Q: The target is a two-component response regulator receiver protein from Anaerolinea: MKPAILILDDDHPTLELYTRELSDEFVVFPCSSTPEAIPLLAREPLAAVVFEPAMENGGGWEFLQSLADFCIPRHIPIIFCSTQDEHRGEIPPEAGVFLVKPVLPNQLAKTLNQLLHPSSSKSKELSA

The starting binder is a nanobody, numbered sequentially along its chain: EVQLVESGGGLVQAGGSLRLSCVASGITLIGNALAWYRQPPGNERDWVATIIGTATAYADSVKGRFTVSRDNAKNTLYLQMNSLEPEDTATYYCWDKDNDIWGQGTLVTVSS

Here is the predicted structure of the unmutated complex.
């Protein structure tokens, strides 16, 4: 059963590329606006979120706090994916990871899999 | 013991307003993703509005007329419905995603 991810980015070519390339491994919910993403966050059993905060003329940064407050207690990791990393300090470290664009779809898939299966090396230490 | 109870429904003339309430008991709504849905007679439940933190979203058919809000001190979710139309006639349900629980519904009838 494929894990579900939400991708929130107002750049439609990026959404189309990520949706097409990640759909073999994930159920992808592409969103180009925060009003589009909000009901999906509430309705769908999301495993992770990929979020471009530099959208909606600052509205994406305003949404970041609501997104983090929703995802962190529910253990839904966020991949912040943006062209500039100067805002990295504004992101709660427990919310997820930051990737600086350009990010190839296979790099994004690798990061998603690492976040969803973080104990691969740790689980090898179970001997008892 | 855990339940959501909707109220505030009734008969109203087109163009009128109603405010629906959804009171939670046995759980707290603070921090939860909350939504309103509606079921028109003989049809499936349709999404109306969602609130997560301070962020809100609305179905196109109600945008600009309906406002979702919450009062954490009263453990209550609200739906303010203005400029009501006969097409808004439905049983309205509140939903708490985190507990996957629905209220019993409150009927809103909009007459022309």
């Amino acid at each position: 059963m494929k894990p579900a991810i939400l991708i929130l980015d107002d750049d439609h070519p990026t959404l189309e590329l990520y949706t097409r390339e990640l759909s073999d491994e994930f159920v992808v919910f592409p969103c180009s606006s925060t009003p589009e993403a909000i009901p999906l966050l509430a309705r769908e059993p999301l495993a992770a979120v990929v979020f471009e905060p530099a959208m909606e003329n600052g509205g994406g940064w305003e949404f970041l706090q609501s997104l983090a407050d929703f995802c962190i207690p529910r253990h839904i990791p966020i991949i912040f994916c943006s062209t500039q990393d100067e805002h990295r300090g504004e992101i709660p470290p427990e919310a997820g990871v930051f990737l600086v664009k350009p990010v190839l779809p296979n790099q994004l898939a690798k990061t998603l899999n690492q976040l969803l299966h973080p104990s691969s090396s740790k689980s090898k230490e179970l001997s008892a | 013991e855990v339940q959501l109870v909707e109220s505030g429904g009734g008969l109203v003339q087109a163009g009128g307003s109603l405010r629906l309430s959804c009171v939670a008991s046995g759980i707290t709504l603070i921090g939860n993703a909350l939504a309103w849905y509606r079921q028109p007679p003989g049809n499936e439940r349709d999404w109306v509005a969602t609130i997560i933190g301070t962020a809100t979203a609305y179905a196109d058919s109600v945008k600009g007329r309906f406002t979702v809000s919450r009062d954490n001190a009263k453990n209550t979710l609200y739906l303010q419905m203005n400029s009501l139309e006969p097409e808004d006639t439905a049983t309205y349900y509140c939903w708490d995603k985190d507990n996957d629980i629905w209220g019993q519904g409150t009927l809103v009838t909009v007459s022309s």

Where do they meet?

A: On a helical face of the target, around P35, I38, P39, L41, A42, R43, F63, S66, L67, F70 and R74. The binder covers it with its three CDR loops and framework residue W47. All structures and binding changes here are computed predictions, not laboratory measurements.

Q: The first design changes the binder's T to G at position 50, in CDR2, and K to Y at 97, in CDR3. What happens?

A: Predicted binding is far weaker, so the start remains the running best. T50 rests against the target's I38, and K97 against L41, A42 and F70, but the variant has no reliable placement. Glycine may leave a gap over I38, though either mutation could be responsible.

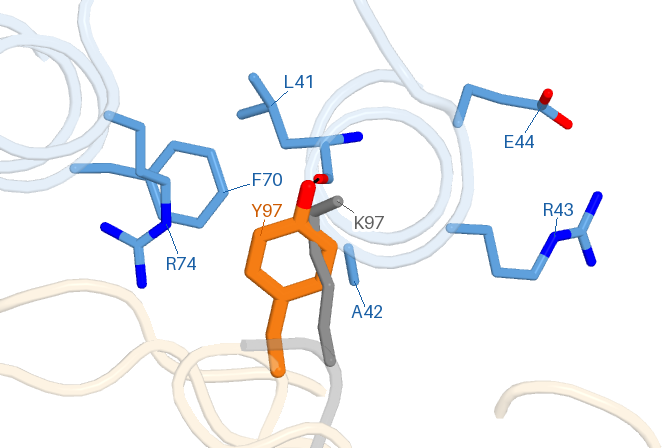
K to Y at binder position 97 near target L41, A42 and F70, with the old side chain gray, the new one orange and target residues blue. In every panel, a dashed line is a polar contact in that particular model; a bond that most other predictions lack is treated as absent in the text.

Q: What about G to S at 31, in CDR1, with A to I at 55, in CDR2?

A: Predicted affinity falls sharply. G31's backbone hydrogen-bonds to the target's R74, and A55 touches I38 and F63. The new binding mode is uncertain. Serine could restrict the loop's backbone, or branched isoleucine could crowd its site.

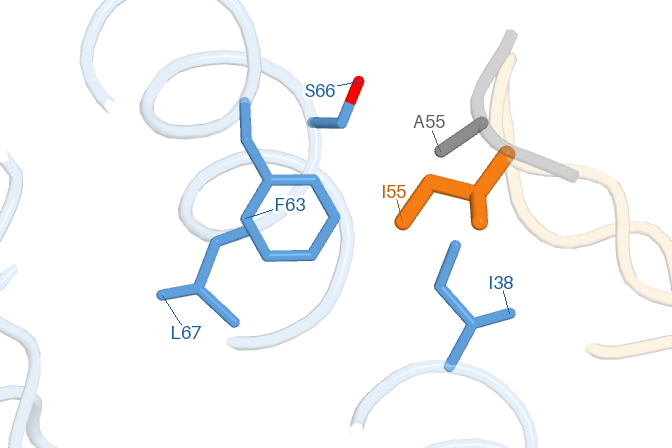
A to I at position 55, with target I38, F63 and S66.

Q: And K to Y at 97 with D to E at 98?

A: Predicted binding is stronger, and both mutations enter the running best. Y97 lies against the target's A42 and R43, whereas lysine met L41, A42 and F70. E98 keeps aspartate's salt bridge to R74. An uncharged ring may suit this arginine-flanked patch better than a positive lysine, although neither mutation is isolated. Since tyrosine fits here, the glycine at 50 becomes the first design's likelier problem.

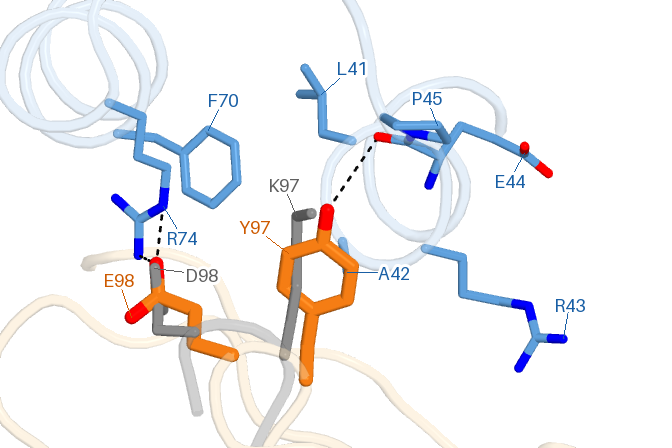
K to Y at 97 and D to E at 98, with target A42, R43 and R74.

Q: How does N to D at 32, in CDR1, fare with A to M at 55?

A: There is a large drop in predicted affinity. N32 only grazes the target's R74, and A55 sits by I38 and F63. An acid near arginine might seem attractive, but the variant cannot be placed dependably, so contacts don't explain the loss.

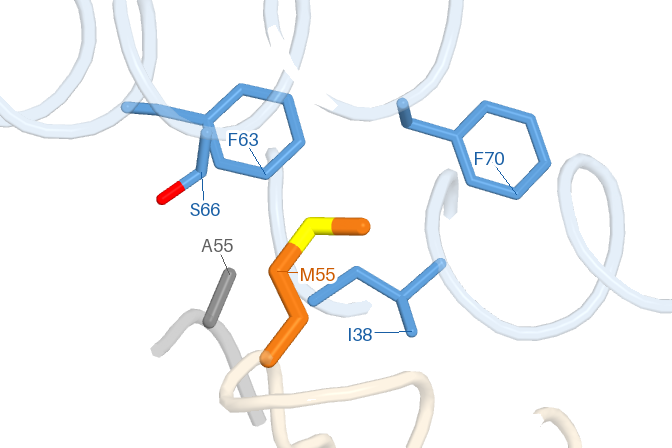
A to M at position 55, with target I38, F63 and S66.

Q: Suppose A goes to I at 55 and A to Y at 57?

A: The pair is predicted to bind far more weakly. These CDR2 alanines flank the target's I38, with A55 also meeting F63 and A57 meeting P35. No convincing complex emerges, perhaps because the bulkier side chains hold the loop off the helix.

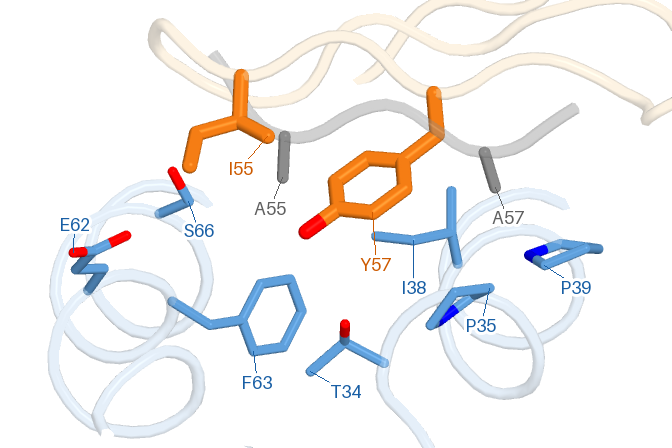
A to I at 55 and A to Y at 57, with target P35, I38 and F63.

Q: What of A to M at 55 with D to K at 100, in CDR3?

A: Predicted affinity rises, making this the running best. M55 keeps alanine's contacts with the target's I38 and F63 and extends to S66. Its flexible, unbranched chain plausibly follows this largely nonpolar surface. Neither residue at 100 contacts the target consistently, though the charge reversal could matter indirectly. With methionine accommodated here, suspicion for its earlier setback shifts toward aspartate at 32.

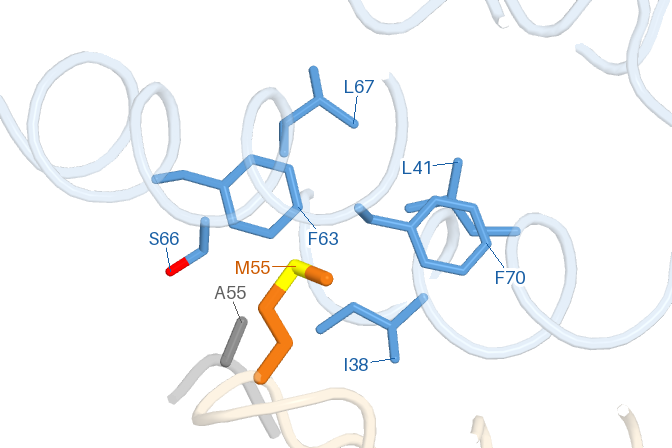
A to M at position 55, with target I38, F63, S66 and F70.

Q: Next comes T to P at 54, in CDR2, with E to D at 98. How does it compare?

A: It binds more strongly in the prediction, and both mutations carry forward. T54 hydrogen-bonds to the target's S66, while P54 simply nestles against it. The restored D98 retains the salt bridge to R74. Proline may stiffen the loop enough to repay the lost hydrogen bond, but the shorter acid could also contribute.

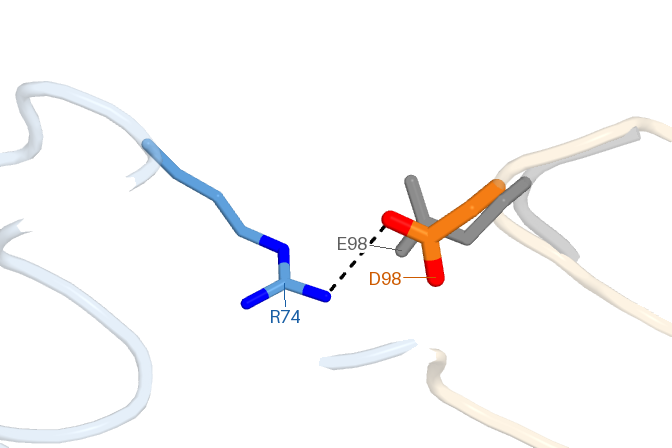
E to D at position 98, with target R74.

Q: And T to Q at 50 with I to L at 52, both in CDR2?

A: Much weaker binding is predicted. In the running best, T50 meets the target's I38 and P39, and I52 lies among I38, A42 and F70. The variant's position is unresolved. Glutamine may be too long and polar for its spot, and leucine branches differently from isoleucine.

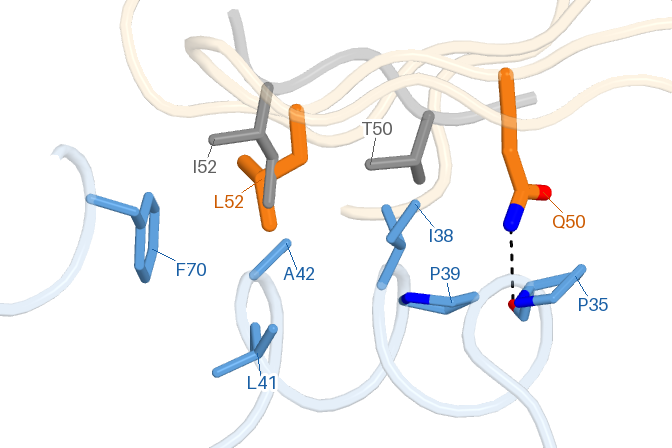
T to Q at 50 and I to L at 52, with target I38, P39, A42 and F70.

Q: What follows from Y to M at 97 and D to I at 98?

A: Predicted affinity falls steeply, with no trustworthy complex to inspect. The binder gives up the ring that lies on the target's A42 and R43, and isoleucine cannot replace D98's salt bridge to R74. Either loss could matter.

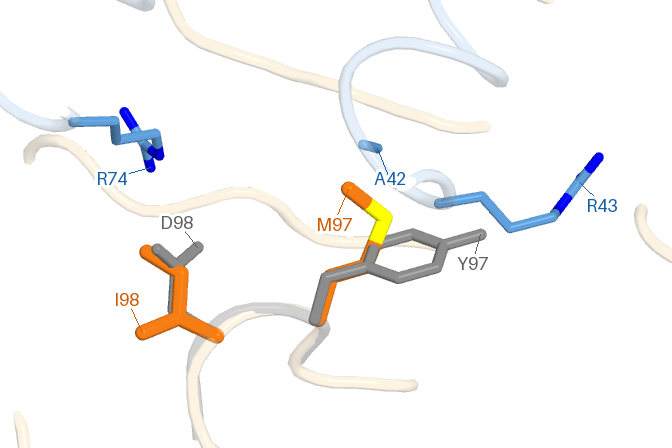
Y to M at 97 and D to I at 98, laid onto the earlier design's pose, with target A42, R43 and R74.

Q: What if M returns to A at 55 and Y to K at 97?

A: Binding is predicted to be far weaker, and the arrangement becomes uncertain. Alanine lacks M55's reach toward the target's S66, and lysine puts a positive charge where Y97 meets R43. This suggests that at least one of those larger, uncharged side chains matters to the running best.

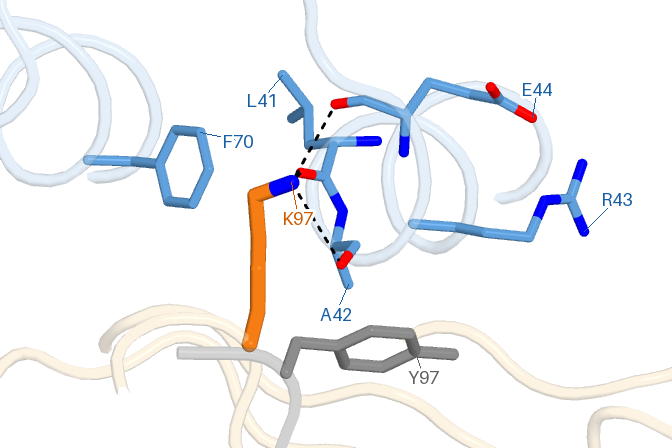
Y to K at position 97, with target A42, R43 and F70.

Q: How about T to I at 50 with A to M at 57?

A: A large fall in predicted affinity follows. T50 and A57 sit close against the target's P35, I38 and P39. The variant finds no clear placement; added bulk may not fit there, even when nonpolar.

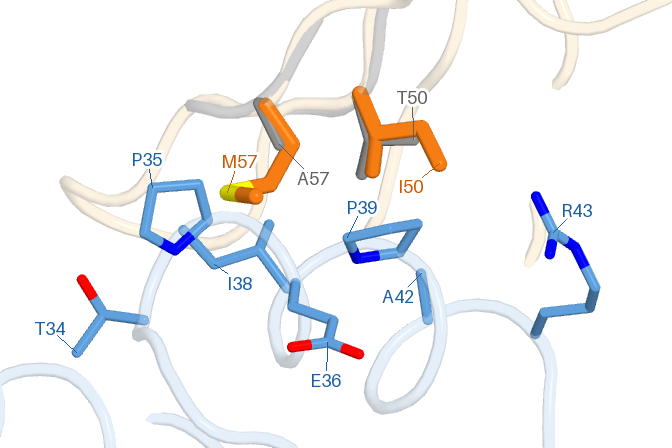
T to I at 50 and A to M at 57, laid onto the earlier design's pose, with target P35, I38 and P39.

Q: And I to V at 52 with Y to M at 97?

A: Computed binding weakens greatly, and the geometry is unreliable. Valine shortens the side chain between the target's I38, A42 and F70, while methionine replaces the ring on A42 and R43. Both could loosen the fit around A42.

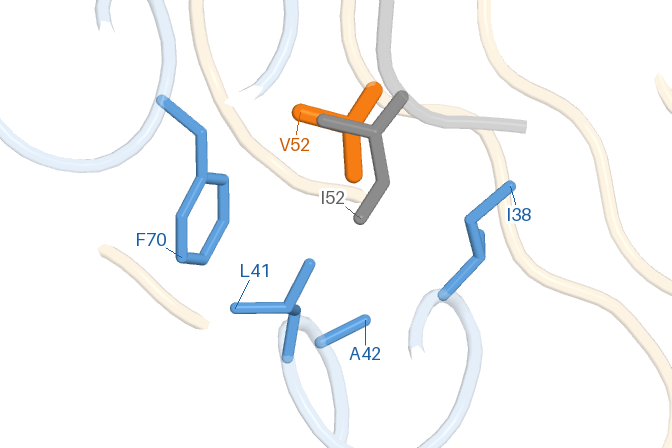
I to V at position 52, with target I38, A42 and F70.

Q: What does I to L at 52 do alongside D to G at 98?

A: It sharply lowers predicted affinity. Leucine reshapes the side chain facing the target's I38, A42 and F70, and glycine removes the acid paired with R74. The lost charge is a plausible cause, but no dependable structure supports that reading.

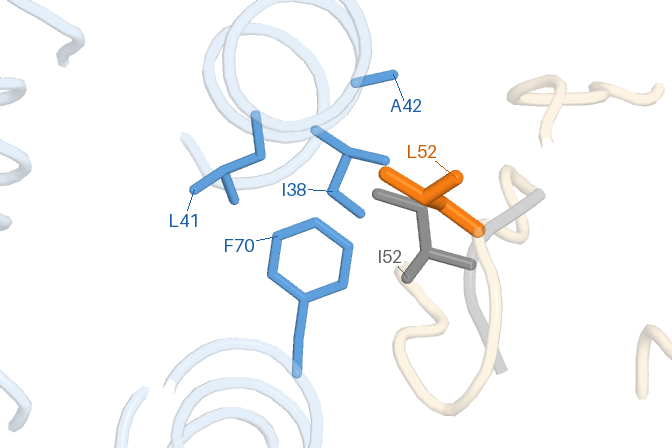
I to L at position 52, with target I38, L41, A42 and F70.

Q: How do P to L at 54 and M to H at 55 fare?

A: Predicted binding is much weaker, with no settled placement. P54 and M55 cover the target's S66, and M55 also meets I38 and F63. Leucine frees the backbone, while histidine's polar ring may fit less readily than methionine.

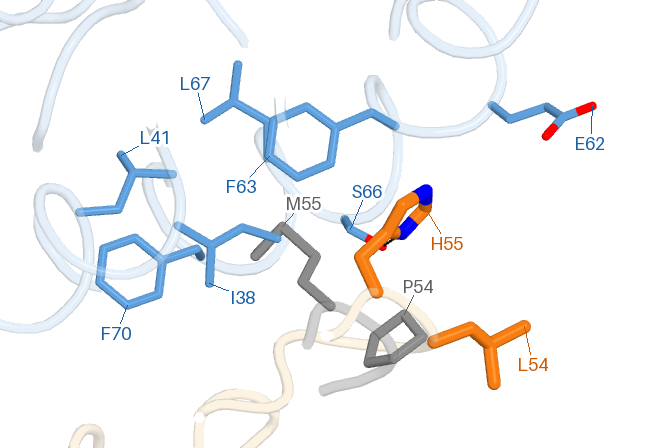
P to L at 54 and M to H at 55, with target I38, F63 and S66.

Q: And P to L at 54 with A to L at 57?

A: Predicted affinity drops a long way, and the new contacts cannot be trusted. The design loses the proline beside the target's S66 and enlarges the residue facing P35 and I38. Crowding at 57 would fit the tyrosine and methionine results, though each involves another mutation too.

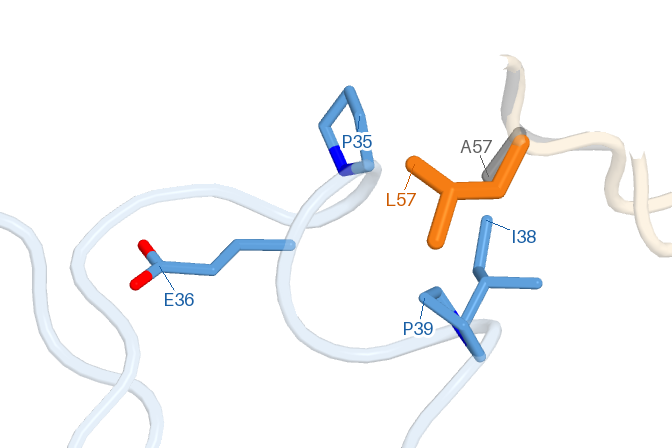
A to L at position 57, laid onto the earlier design's pose, with target P35 and I38.

Q: What about I to L at 52 with P to I at 54?

A: The prediction is for far weaker binding. L52 keeps isoleucine's contacts with the target's I38, A42 and F70, but I54 only brushes S66, where proline sat snugly. That hints at position 54, although the same neighbors do not guarantee leucine an equally good fit.

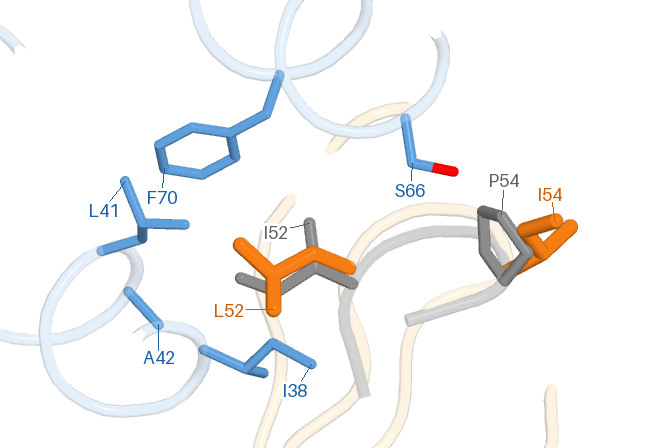
I to L at 52 and P to I at 54, with target I38, A42, S66 and F70.

Q: Which design is best overall?

A: The seventh, which carries T to P at 54, A to M at 55, K to Y at 97 and D to K at 100. Its predicted binding is far stronger than the start's, though the modelled interface is only moderately certain.

Its sequence is: EVQLVESGGGLVQAGGSLRLSCVASGITLIGNALAWYRQPPGNERDWVATIIGPMTAYADSVKGRFTVSRDNAKNTLYLQMNSLEPEDTATYYCWDYDNKIWGQGTLVTVSS

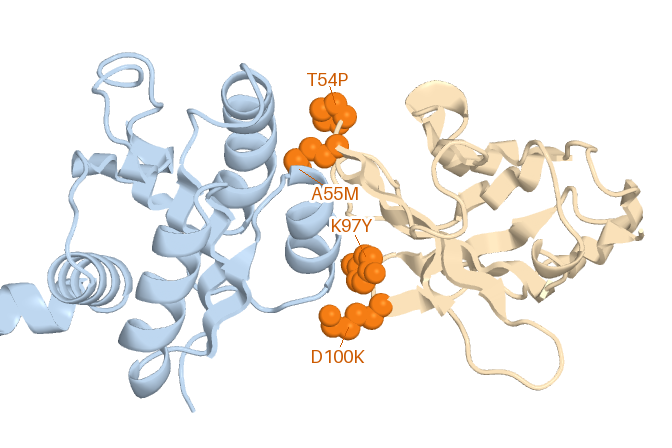
The final complex, with the target pale blue, the binder pale orange and side chains that differ from the start as orange spheres.

Q: What does this target want from a binder?

A: The predictions favor a close, mostly nonpolar fit around the target's I38, A42 and F70. In the binder, that means isoleucine at 52, compact threonine and alanine at 50 and 57, proline at 54 against the target's S66, and flexible methionine at 55 reaching I38, F63 and S66. The binder's A33 and W47 add cover over A42 and P39.

At the charged edge, they favor tyrosine at 97 against the target's A42 and R43, and an acid at 98 for R74, which also hydrogen-bonds to the binder's G31 backbone. Lysine at 100 comes along without a clear role.

They disfavor designs that enlarge 50 or 57, strip 50 to glycine, reshape 52, replace the proline at 54 with leucine or isoleucine, put isoleucine or histidine at 55, or lose the ring at 97 or the acid at 98. Because every design changes a pair of residues, each of these preferences is an inference.